# Fitting a helical minibinder to FliE

The surface covered by the binder ran along the helices of FliE, a flagellar hook-basal body complex protein from Pseudomonadota. It was a long, largely hydrophobic strip bordered by polar and charged side chains, and a 65-residue minibinder lay against it with two helices. All structures and effects on binding described here came from a structure prediction model, not from experiments.

Target sequence: MNLPAAQTGKAVEAGNFADAMSQALKAVSQQQLQAQGLQRELQLDNPTVSLEETMVSMQKAQVGFQAVMQVRNRLVSAYSDIMNMQI

Starting binder: MSERERRARELLEEIRRKLDAFDRLKERYRASTDGDGRAAAFEDIVDTLIEIIRTFEELFRILAA

Each mutant was made from, and compared with, the best design so far, called the current lead.

## 1. I15Y, L49Y, E57F

Binder I15 rested against target Y79, L49 sat among target L25, V71, R72 and L75, and E57 grazed target G15 and A18. With all three made aromatic, the mutant ranked far worse and could not be placed reliably. Tyrosine may have crowded the site around position 49, although its effect was not isolated.

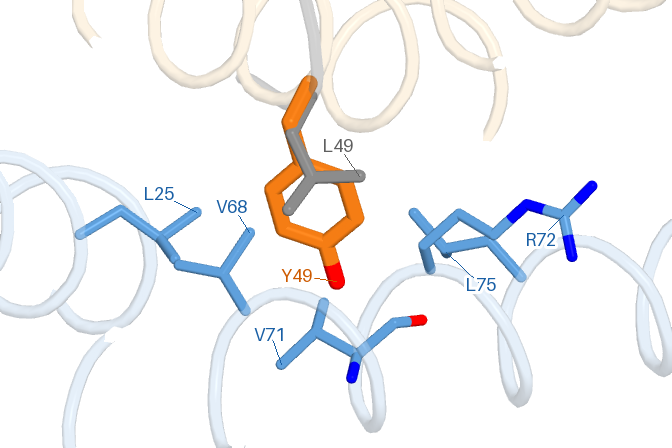
L49Y is overlaid on the earlier pose, with the old side chain gray, the new one orange, and target L25, V68, V71, R72 and L75 blue. The close-ups each come from a single predicted structure, whose polar contacts are dashed; the description keeps to bonds found in a majority of the models.

## 2. R16I

Binder R16, on the first helix, lay against target Y79. Substituting isoleucine alone made predicted affinity fall sharply. No dependable pose remained to explain why, but a long, flexible arginine may suit the tyrosine ring better than a short, branched side chain.

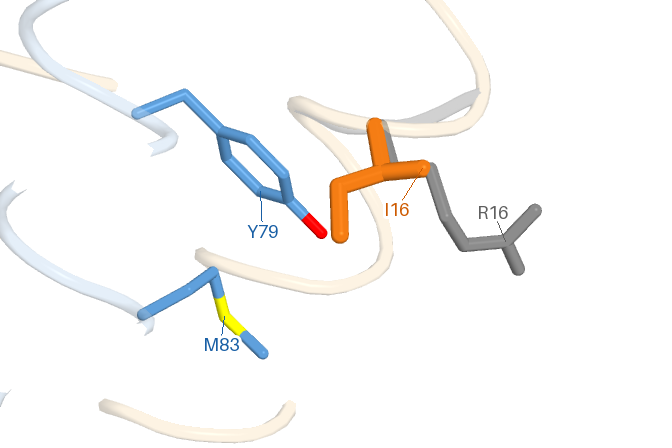
R16I is overlaid on the earlier pose beside target Y79 and M83.

## 3. F22Q, D36L, F42I, L49Y

Binder F22 contacted target V68, M69 and R72, while D36 made polar links to target Q36 and R40. F42 and L49 filled sites around target F65 and V71, respectively. The modelled interaction became much weaker, with no clear arrangement of the chains. Losing two rings and a salt bridge could have contributed, as could crowding at position 49.

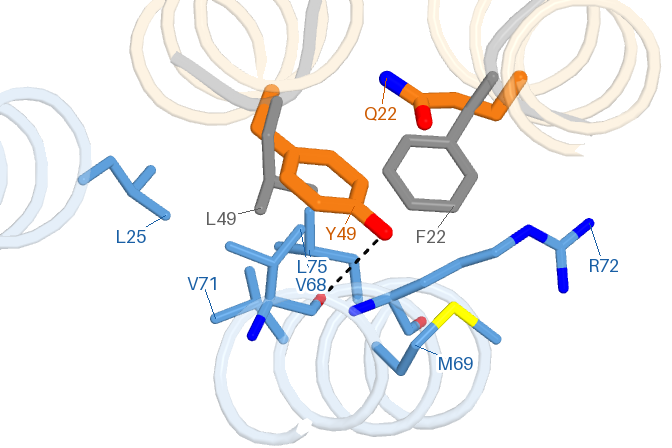
L49Y and F22Q appear with target L25, V68, M69, V71, R72 and L75.

## 4. L12V, G35L, F42V, E57M

Binder L12 met target Y79, I82 and M83, and F42 nestled among target V28, S29, Q32, F65 and V68. G35 and E57 made only glancing contacts. By the model, this mutant was far less likely to bind. Its placement was uncertain, perhaps because the two valines left hydrophobic sites underfilled.

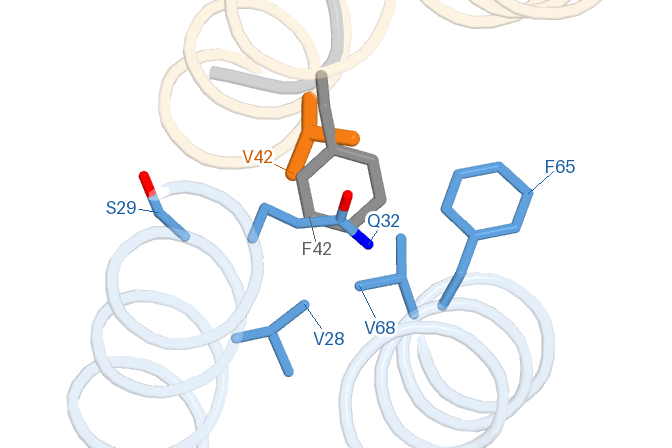
F42V is shown among target V28, S29, Q32, F65 and V68.

## 5. R9P, R16Q, F22N, F42Q

Binder R9 brushed target I87, R16 met target Y79, and both phenylalanines touched target V68. The mutant ranked far worse, and no trustworthy complex emerged. Proline can disrupt a helix and amides replace buried rings poorly, so several causes were plausible.

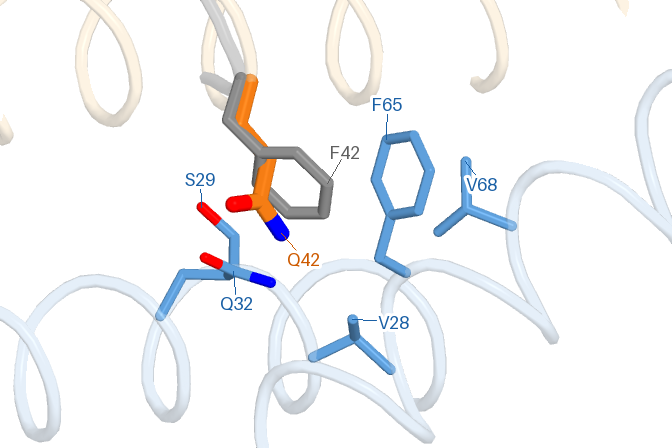
F42Q is overlaid on the earlier pose near target V28, S29, Q32, F65 and V68.

## 6. L12E, I15L, I53T, F56R

Binder L12, I15 and F56 gathered around target Y79, while I53 contacted target A18, M21 and L75. Predicted affinity dropped steeply. The model found no convincing pose, possibly because charged and polar groups are costly to bury against such a hydrophobic surface.

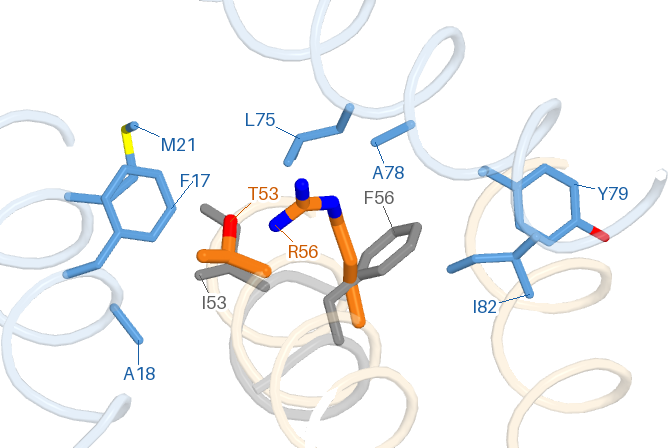
F56R and I53T appear with target A18, M21, L75, Y79 and I82.

## 7. E5Q

Binder E5 only skimmed I87, the target's last residue. With neutral glutamine there, the mutant ranked better and became the current lead. Q5 made no lasting target contact, but binder L63 now reached I87. Removing a negative charge near the end of the target chain may have helped that end settle against the binder.

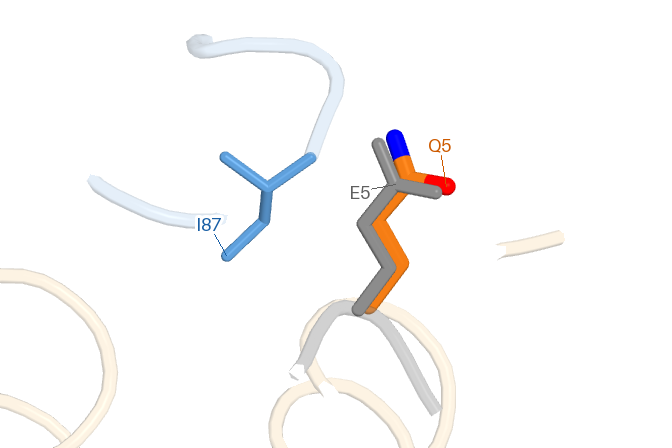
E5Q is shown near target I87.

## 8. Y29E, I50E, I53W

Binder Y29 leaned on target F65, I50 on target S22, L25 and K26, and I53 on target A18, M21 and L75. The modelled interaction weakened greatly.

E50 formed a hydrogen bond to target S22 and a salt bridge to K26, and W53 reached target F17. However, position 50 lost L25, E29 scarcely met F65, and binder R54 lost its salt bridge to target D19. The new links apparently could not repay the disturbed packing.

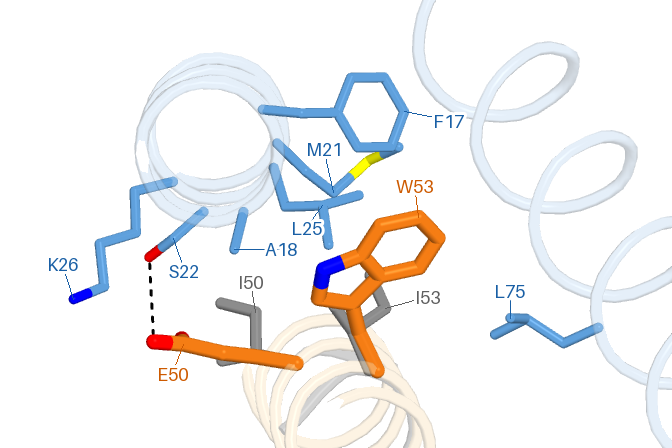
I53W and I50E appear with target F17, A18, M21, S22, L25, K26 and L75.

## 9. I15V, R16L, D36Y

Binder I15 and R16 both touched target Y79, while D36 had a hydrogen bond to target Q36 and a salt bridge to target R40. Predicted affinity fell. V15 and L16 kept contact with Y79, but Y36 made neither polar link, and binder L12 and L63 lost target I87. Either loss could have mattered, as could removing the arginine.

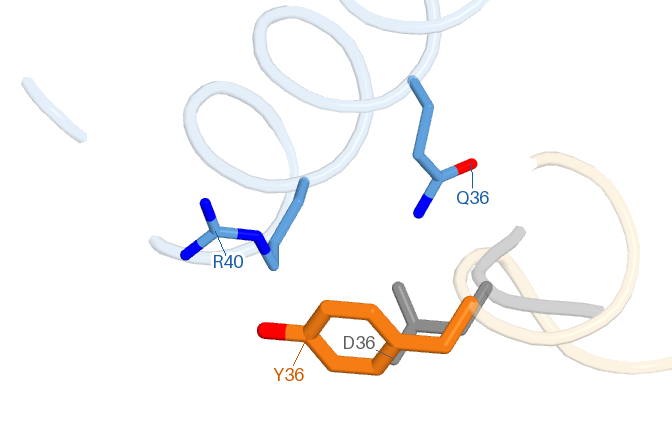
D36Y is shown beside target Q36 and R40.

## 10. R16W, G35N, E43Y

Binder R16 lay on target Y79, G35 grazed target Q36, and E43 brushed target S29 and L33. The model judged binding much less likely and gave no reliable pose. Replacing R16 was a reasonable suspect, given mutant 2, but the other mutations could not be cleared.

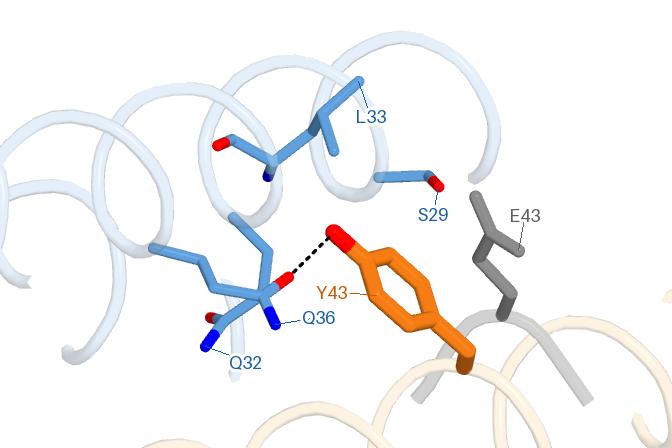
E43Y appears with target S29, Q32, L33 and Q36.

## 11. K26E, A39V, E57I

Binder K26 contacted target M69, A39 only just reached target L33 and Q36, and E57 lay against target G15 and A18. Predicted affinity rose, and all three mutations joined E5Q in the current lead.

V39 now packed against L33 and Q36, I57 rested on A18, and E26 retained M69. Better hydrophobic coverage at both ends of the second helix probably outweighed a lost hydrogen bond from binder R9 to the backbone of target I87, although no mutation was tested alone.

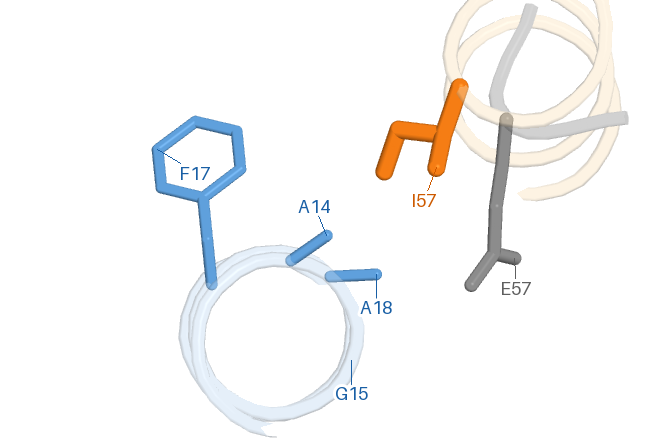
E57I is shown with target A14, G15, F17 and A18.

## 12. L12Y, F22N, L49E, R54L

Binder L12 touched target Y79, I82 and M83, F22 and L49 flanked target R72, and R54 paired with target D19. This mutant ranked far below the current lead. E49 gained a salt bridge to R72 but left target L25, V71 and L75. Y12 kept only Y79, and N22 and L54 had no stable partners. One new charge pair seemed a poor exchange for these losses.

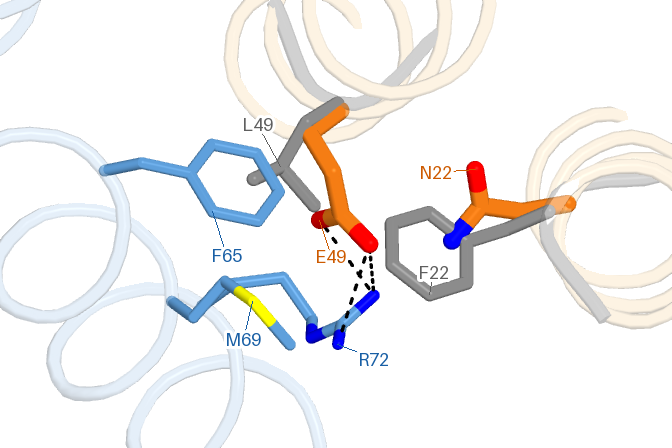
L49E and F22N appear near target F65, M69 and R72, with the old binder overlaid on the new pose.

## 13. A8I, R9F, G37E, F42L

Of these binder residues, only F42 consistently touched the target, at V28, S29, Q32, F65 and V68. The modelled interaction grew stronger, and all four mutations were carried forward.

L42 kept every partner except V68, I8 grazed target I87, and F9 and E37 made no persistent contact. Binder V39 gained target Q32, while V46 lost target S29. Leucine evidently fitted the site, but the contacts did not reveal which mutation helped.

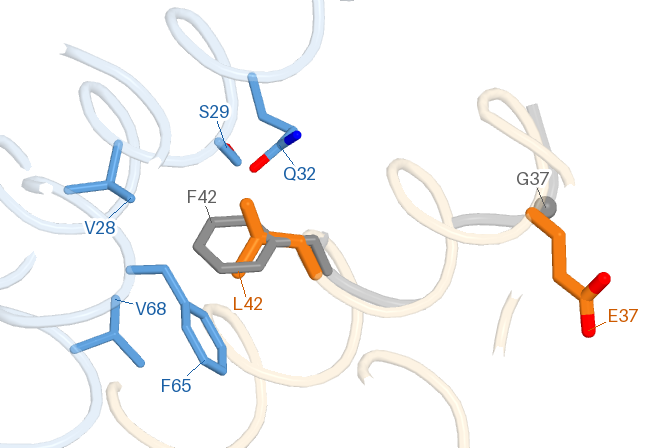
F42L and G37E are shown with target V28, S29, Q32, F65 and V68.

## 14. L49A, I57R, F60W

Binder L49 contacted target L25, V71 and R72, I57 covered target A14 and A18, and F60 met target I82. By the model, binding became less likely. A49 hardly reached the target, and W60 lost I82. R57 formed a salt bridge with target D19, but binder R54 lost its own. The mutant thus appeared to give up packing merely to swap one charge pair for another.

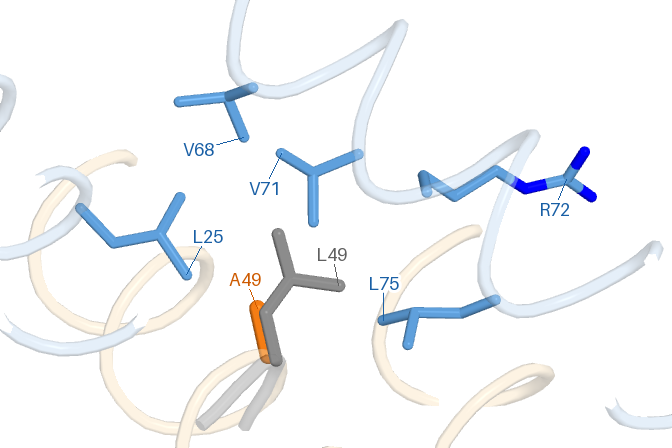
L49A appears among target L25, V68, V71, R72 and L75.

## 15. R16H, L19F, Y29L, I53V

Binder R16 and L19 shared target Y79, Y29 touched target F65 and hydrogen-bonded to target Q32, and I53 spanned target M21 and L75. The mutant ranked worse. F19 gained L75, but V53 lost it, H16 only brushed Y79, and L29 could not make the hydrogen bond. Three shorter side chains probably cost more than one larger ring supplied.

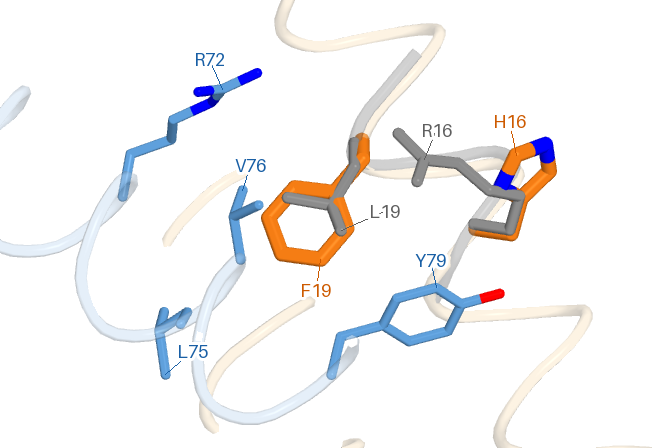
L19F and R16H are shown beside target R72, L75, V76 and Y79.

## 16. R30V, R38L, I50A, I57K

Binder R30 lay against target F65, R38 skimmed target Q32, I50 met target S22 and K26, and I57 covered target A14 and A18. Predicted affinity declined. L38 settled against target Q32 and Q36, but V30 lost F65, A50 lost K26, and K57 lost A18. Binder D36 also lost its salt bridge to target R40. These scattered losses likely added up.

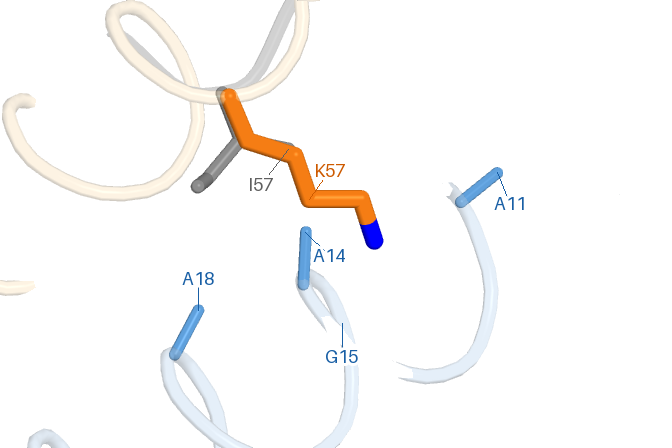
I57K appears with target A11, A14, G15 and A18.

## The final design and what FliE favored

Mutant 13 was the best design overall and ranked far better than the start. It carried E5Q, A8I, R9F, K26E, G37E, A39V, F42L and E57I.

Final binder: MSERQRRIFELLEEIRRKLDAFDRLEERYRASTDGDERVAALEDIVDTLIEIIRTFIELFRILAA

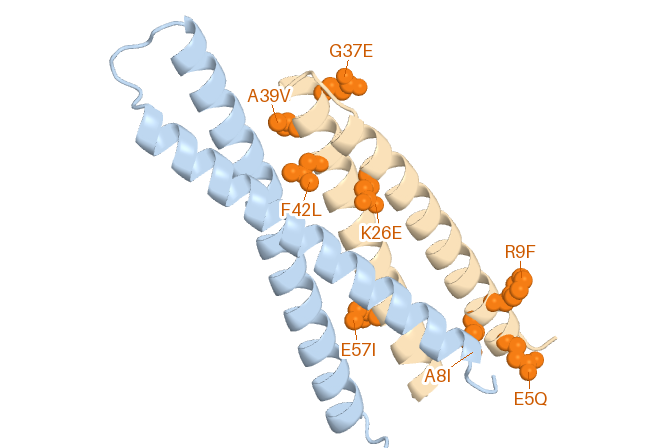
The final complex shows the target in pale blue, the binder in pale orange and the mutated side chains as orange spheres.

The predictions favored a continuous hydrophobic face. Binder L12, I15, L19 and F56 surrounded target Y79, joined by R16, where every mutant lacking arginine ranked lower. Aromatic F22 and Y29 covered target M69 and F65, while aliphatic L42, V46, L49, I50 and I53 lined the second helix. Extending that face with V39 and I57 accompanied a predicted gain, and neutral glutamine was preferred to glutamate at position 5. At the rim, binder D23, D36 and R54 paired with target R72, R40 and D19, respectively.

Most mutations came in groups, so individual preferences remained inferences. Overall, the predictions favored keeping those salt bridges, retaining leucine at position 49, and avoiding charged, polar or much smaller replacements in the hydrophobic face, even where they offered a new polar contact.